# Nanobody mutations at the interface with a HigB toxin

The target is a type II toxin-antitoxin system HigB family toxin from Pseudomonas.

Target sequence: MRLIGREKLTPLQGKGDRAEKWLRGWVAEIISAHWKQPADVNEQFPNSSLKGDGVFHFPVESCGVAIQLMIAFPQGVALITDLISEDKHEH

Starting nanobody, numbered sequentially along the chain: QVQLQESGGGLVQAGGSLRLSCAASGRTSSIWSMGWFRQAPGKEREFVAAIILIFGSTKYVDSVKGRFTISRDNSKNTVYLEMNSLKPEDTAVYYCGASRRKTYDVDKPEVYDYWGQGTQVTVSS

Predicted structure:
């Protein structure tokens, strides 16, 4: 996939070595991926969530944040749009 | 080498509706986004709405959310701005912009490479 909007990841790069290692792996996996349909995304990233219309959330390990990625499958383009706060209530 | 032509402006009473059109011509195959900006007398050009053509993803300034809708035709060379519940403060010259820059930051006027000549929208009280 052609990955666009990597500058949106800047807030995560100071969050520690585990997050930065996960991000490097995540970026590498997306750039190398040949996703043709939404199911291909979840097969490669089982913890990803489809939000509709080619929009996916990818939880970032230990950060309480998910990356929002918008995918145009016919064009092979993936756009990072936002970082989403994941509020977990303890129970 | 992209030309933009706005149409659909005019005079309307408060609470009324207008539909603006922007037709792109020339070398249109590499356009990433199209947007609407407006400029009232004595003010700077302000973002109104934009669409990223490949995704159909839209952005709006808060003051028009729920009242204005940006859309595209099947060719993706024409965009529309449907303006409902118009207010006197919506009075401005509306400009269409087009950008080749592959970005999500389509609400920024500096991203746009091509501009139309504008269409006047006047909302009377």
């Amino acid at each position: 996939m052609r990955l666009i909007g990597r500058e949106k990841l800047t807030p995560l790069q100071g969050k520690g070595d585990r997050a930065e290692k996960w991000l490097r792996g995540w970026v590498a996996e997306i750039i190398s991926a040949h996703w043709k349909q939404p199911a291909d995304v979840n097969e490669q990233f089982p913890n990803s969530s489809l939000k509709g219309d080619g929009v996916f959330h990818f939880p970032v390990e230990s950060c309480g944040v998910a990356i929002q990625l918008m995918i145009a499958f016919p064009q092979g383009v993936a756009l990072i749009t936002d970082l989403i706060s994941e509020d977990k209530h303890e129970h | 080498q992209v030309q933009l032509q706005e149409s659909g402006g005019g005079l309307v009473q408060a609470g009324g509706s207008l539909r603006l059109s922007c037709a792109a011509s020339g070398r249109t195959s590499s356009i990433w986004s199209m947007g609407w900006f407006r400029q009232a007398p004595g003010k700077e050009r302000e973002f109104v709405a934009a669409i990223i053509l490949i995704f159909g993803s839209t952005k709006y300034v808060d003051s028009v959310k729920g009242r204005f809708t940006i859309s595209r035709d099947n060719s993706k060379n024409t965009v529309y701005l449907e303006m409902n519940s118009l207010k006197p403060e919506d009075t401005a010259v509306y400009y269409c912009g087009a950008s080749r820059r592959k970005t999500y930051d389509v609400d920024k006027p500096e991203v746009y490479d091509y501009w139309g000549q504008g269409t006047q929208v006047t909302v009377s009280s």

All structures and effects described here are computed predictions, and none has been checked by experiment.

## CDR3 and CDR2 against the target's strands and K8

The first mutant carries Y104F in CDR3, and predicted binding is far weaker. In the starting design, Y104 rests against the target's strand residues L79 and T81, whereas the mutant cannot be placed reliably on the target. Phenylalanine lacks only the hydroxyl, so that group may matter, although the contacts do not show why.

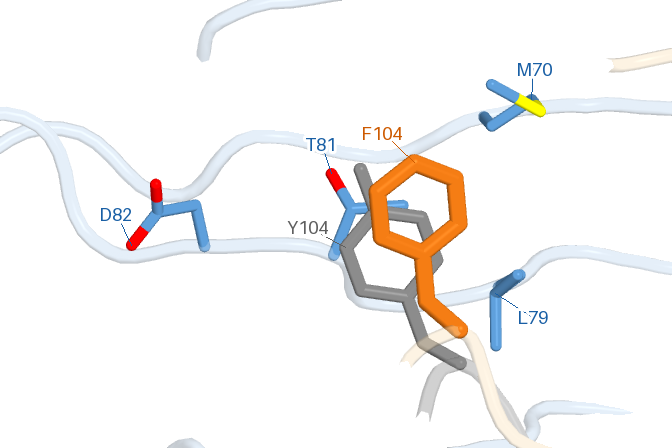
Y104F, with the old side chain in gray, the new one in orange and target residues M70, L79, T81 and D82 in blue. Here and below, any dashes link polar atoms that lie close in one sampled model; some don't hold up in repeat predictions, and the text doesn't count them.

Next door, D105V is predicted to be very damaging. The binder's D105 forms a salt bridge with K8 on a target helix, while lying near the like-charged target E7. Valine removes both the attraction and the repulsion, and no dependable complex emerges, which suggests the salt bridge counts for more.

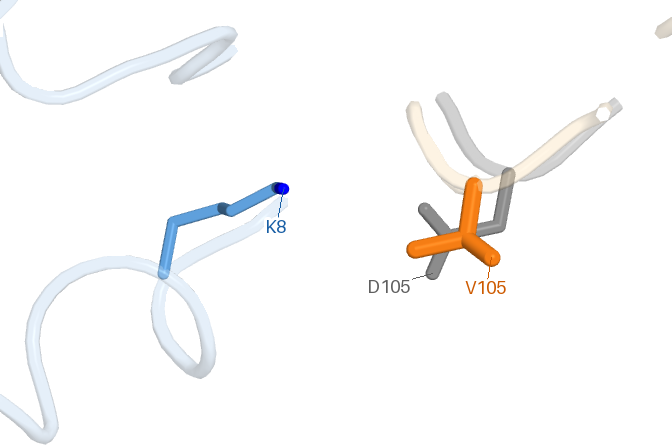
D105V beside target K8.

In CDR2, I54W has a large negative predicted effect. The original isoleucine sits against target A72, Q75 and V77. With tryptophan the binding mode becomes uncertain, possibly because the indole is too bulky for this spot.

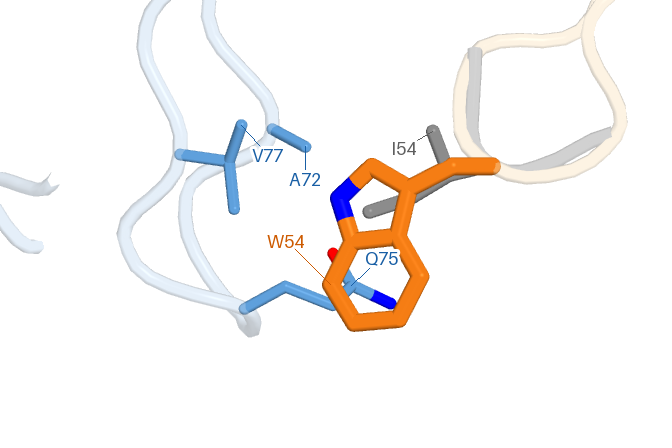
I54W laid onto the earlier design's pose, with target A72, Q75 and V77.

D105F makes predicted binding much weaker than in the starting design. Phenylalanine offers more nonpolar surface than valine but is equally unable to form a salt bridge with target K8, and again the nanobody has no credible placement.

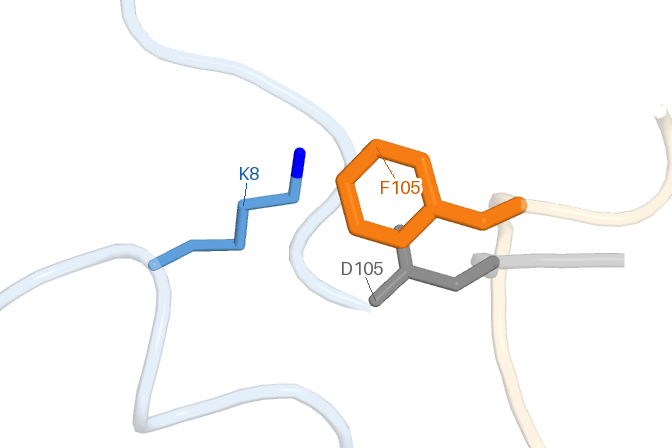
D105F next to target K8.

## CDR2 around target M70 and L79

The predicted effect of F55Y is strongly negative. The binder's F55 lies on a hydrophobic patch made of target M70, I71, A72 and L79. Burying a hydroxyl there could cost hydration without a hydrogen bond in return, but the mutant's pose is too uncertain to confirm this.

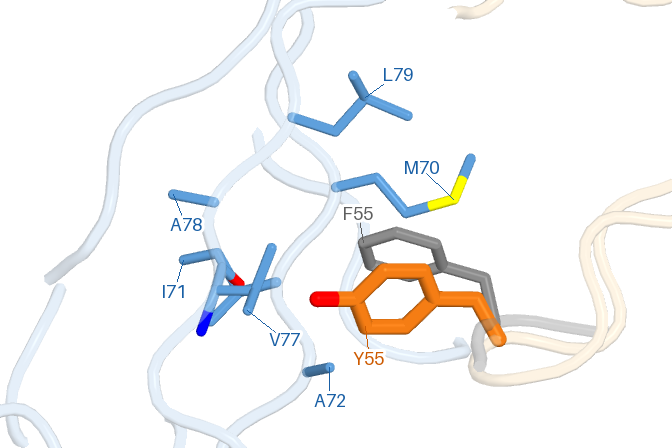
F55Y overlaid on the earlier pose, near target M70, I71, A72 and L79.

S57N is predicted to be highly damaging. Serine at this CDR2 position touches target M70, while the asparagine mutant finds no convincing fit. A larger polar amide probably sits poorly against the methionine.

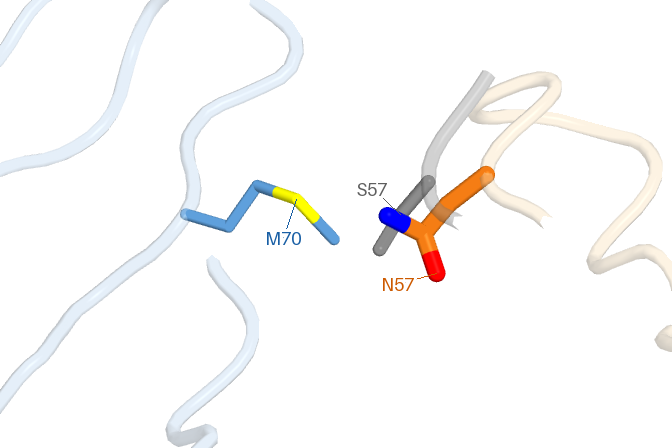
S57N beside target M70.

With S57A, predicted binding is far stronger, and this mutant replaces the starting design as the best design so far. Alanine keeps the contact with target M70 and drops the hydroxyl, so a small nonpolar group plausibly suits methionine better than either polar side chain. The gain comes even though the binder's I54 loses its contacts with target A72 and Q75.

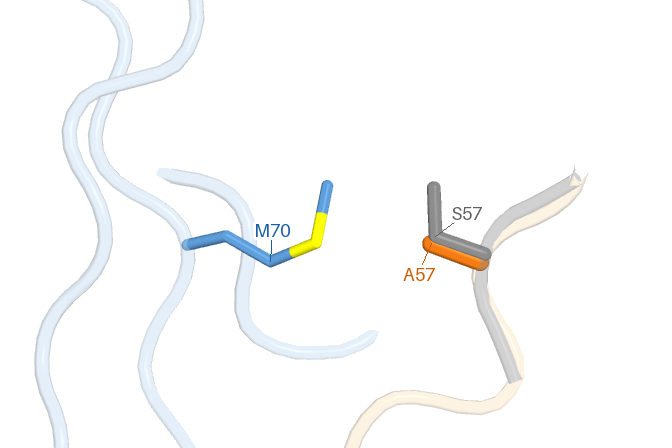
S57A beside target M70.

Added on top of S57A, I52Y has a strongly negative predicted effect. I52 in CDR2 only grazes target L79, yet tyrosine leaves the complex poorly defined. So light a contact does not explain the loss, though the ring might crowd neighboring binder residues.

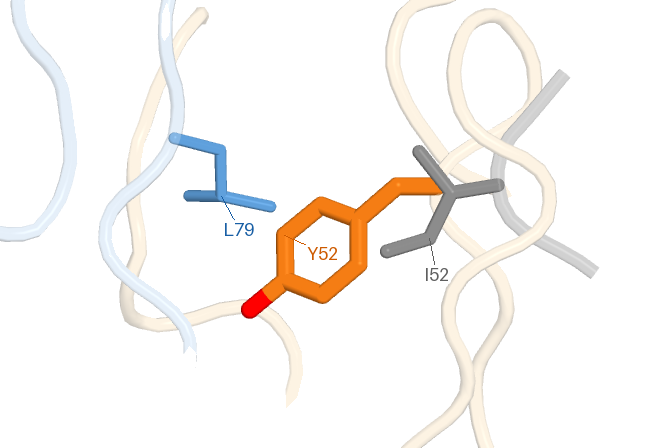
I52Y near target L79.

## CDR3 and the target's charged residues

Y104K is predicted to be severely damaging. It replaces the ring lying against target L79 and T81 with a flexible, positively charged chain, and no trustworthy pose results. Lysine is probably a poor substitute for that broad, flat surface.

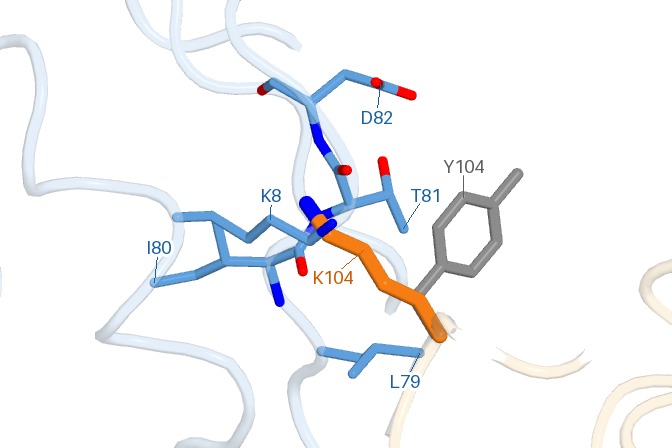
Y104K laid onto the earlier pose, with target K8, L79, T81 and D82.

Predicted binding is much weaker with D105Y. Tyrosine can make hydrogen bonds but lacks the negative charge that pairs with target K8, and the mutant's placement is unreliable. Like valine and phenylalanine, it points to a need for the salt bridge.

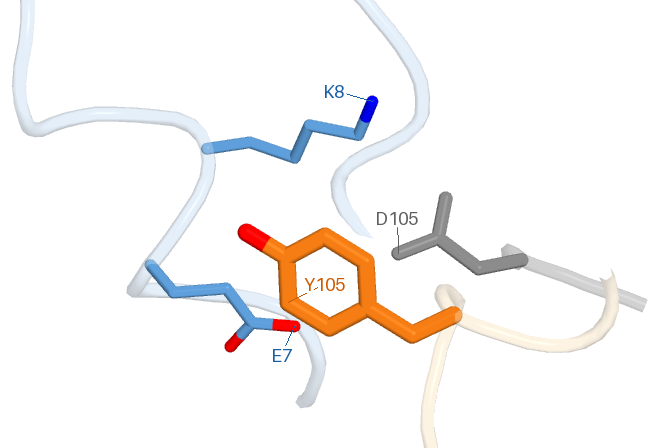
D105Y with target E7 and K8.

For Y104V, the predicted effect is large and negative. Valine is hydrophobic but may be too short to cover target L79 and T81 as tyrosine does. The modelled complex is too doubtful to show what it touches instead.

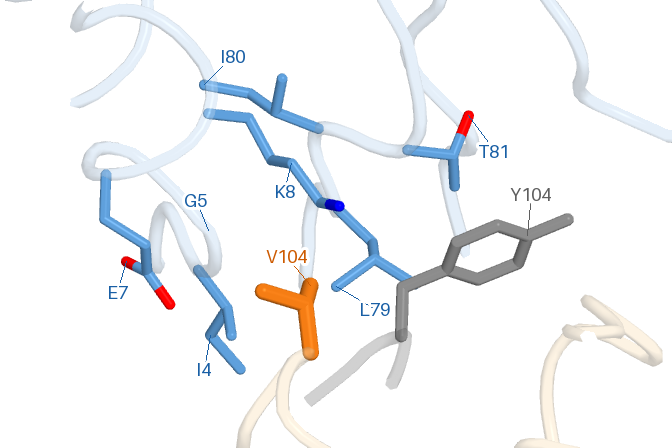
Y104V among target residues including I4, K8, L79 and T81.

K102E is predicted to be advantageous, and it joins S57A in the best design so far. The binder's K102 lies against target R2 and I4, which puts two positive charges close together. Glutamate keeps the I4 contact and forms a salt bridge with R2, so turning repulsion into attraction is the likely benefit. Over in CDR2, I54 also regains its contacts with target A72 and Q75.

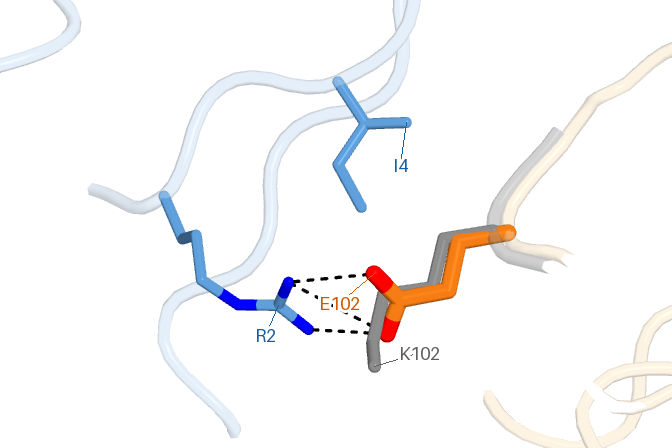
K102E with target R2 and I4.

R101S is predicted to be tolerated, with essentially no change, and is not carried forward. Neither arginine nor serine at this CDR3 position makes a consistent contact with the target, which probably explains why losing the charge matters so little.

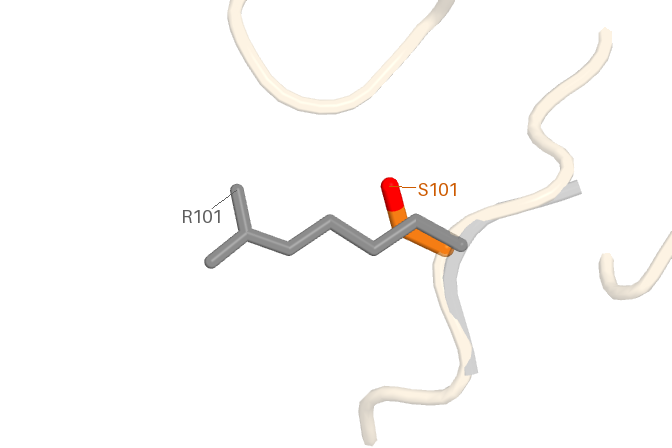
R101S, with no target residue close enough to be drawn.

## The hydrophobic strand surface

Compared with the design carrying S57A and K102E, I54K gives far weaker predicted binding. Isoleucine touches target A72, Q75 and V77, while lysine keeps only the polar Q75. The binder's F55 picks up a contact with target V77, but that apparently cannot make up for the nonpolar packing lost at position 54.

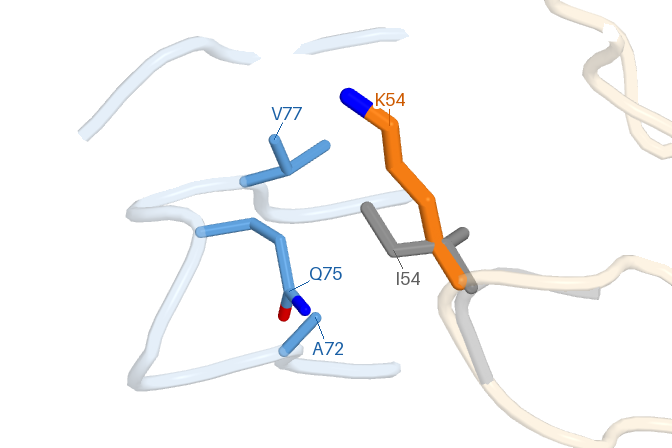
I54K with target A72, Q75 and V77.

I52R is predicted to be very damaging. The isoleucine's light brush with target L79 gives way to a complex with no well-defined arrangement. Taken with I52Y, this hints that the position has little room for a larger, more polar side chain.

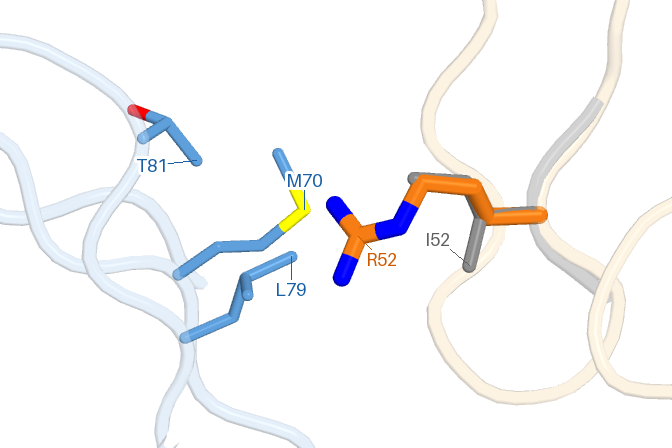
I52R overlaid on the earlier pose, with target M70, L79 and T81.

Y104E makes predicted binding much weaker. Glutamate still touches target L79 and T81, and it even adds packing and a salt bridge with target K8. Elsewhere the binder's W32 and F55 gain contact with target V77, while its I54 loses target A72. These contacts do not readily explain so large a drop. Since phenylalanine, lysine and valine also fare badly, the site may need tyrosine's ring and hydroxyl together.

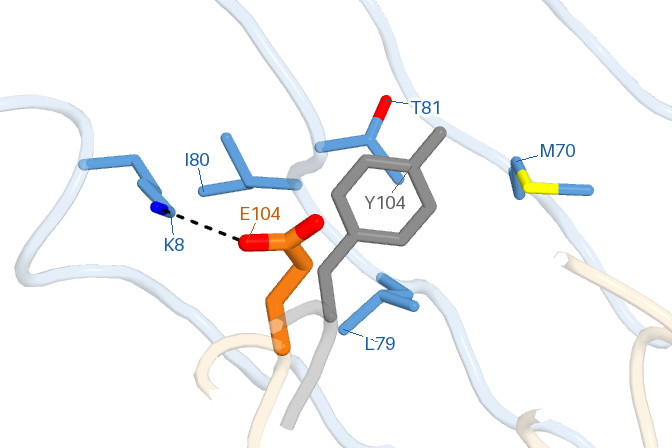
Y104E with target K8, M70, L79, I80 and T81.

The predicted effect of F55W is strongly negative. Tryptophan keeps phenylalanine's contacts with target M70, A72 and L79 but trades I71 for V77. Around it, the binder's I54 loses target A72 and V77, and its A57 loses target M70, which the binder's Y104 now touches. The larger ring seems to fit only by displacing its CDR2 neighbors.

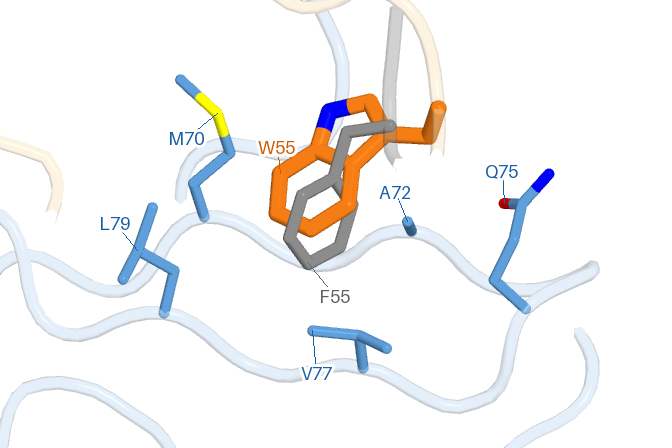
F55W, with the old binder laid onto the new pose, near target M70, A72, Q75, V77 and L79.

## CDR3 at target R2 and I4

E102N gives weaker predicted binding, so glutamate stays. Asparagine preserves the contact with target I4 but loses the salt bridge with target R2. This suggests that glutamate's negative charge contributes in its own right, beyond removing the original lysine's repulsion.

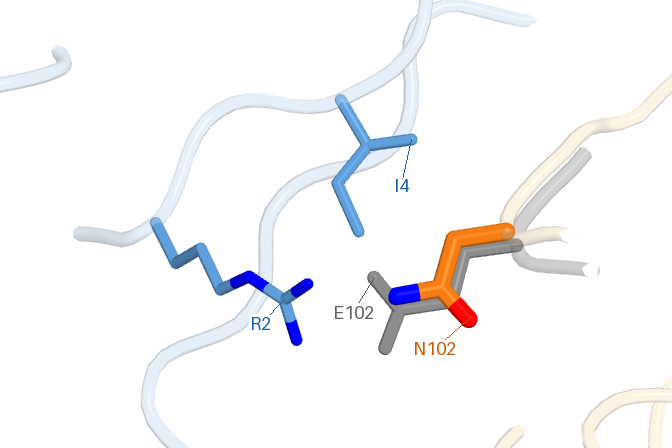
E102N with target R2 and I4.

## The interface as a whole

The best design overall carries S57A and K102E. Its predicted binding is far stronger than that of the starting nanobody, and its interface is modelled with confidence.

Final sequence: QVQLQESGGGLVQAGGSLRLSCAASGRTSSIWSMGWFRQAPGKEREFVAAIILIFGATKYVDSVKGRFTISRDNSKNTVYLEMNSLKPEDTAVYYCGASRRETYDVDKPEVYDYWGQGTQVTVSS

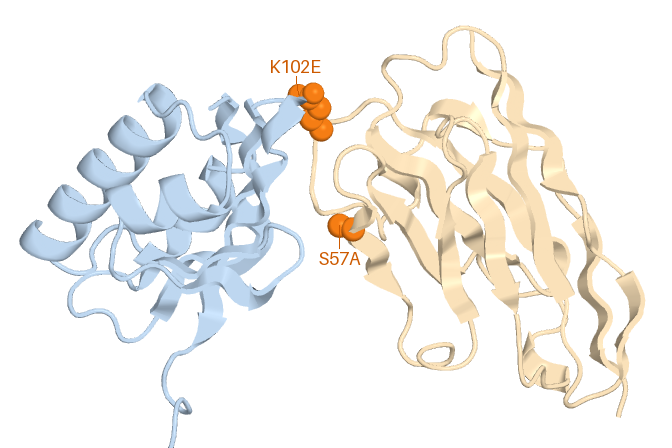
The final complex, with the target in pale blue, the binder in pale orange and the side chains changed by S57A and K102E as orange spheres.

The predictions favor a binder that covers the target's hydrophobic strand surface with closely sized side chains. In CDR2, that means isoleucine at 54 against target A72, Q75 and V77, phenylalanine at 55 over target M70, I71, A72 and L79, and a small, nonpolar alanine at 57 beside target M70. CDR3 adds tyrosine at 104 against target L79 and T81. W32 in CDR1 touches target I4 and L79, although no mutant tests its importance.

Alongside this packing, the predictions favor acidic CDR3 residues facing the target's positive charges: glutamate at 102 for R2 and aspartate at 105 for K8. Binder position 101 tolerates serine but gains nothing from it.

They disfavor extra bulk at binder positions 52, 54, 55 and 57, a positive charge at 52, 54 or 102, and the loss of either acid. They also argue against replacing F55 or Y104, where even adding or removing a hydroxyl is predicted to be very damaging, and where, at 104, a new salt bridge does not compensate for the missing tyrosine.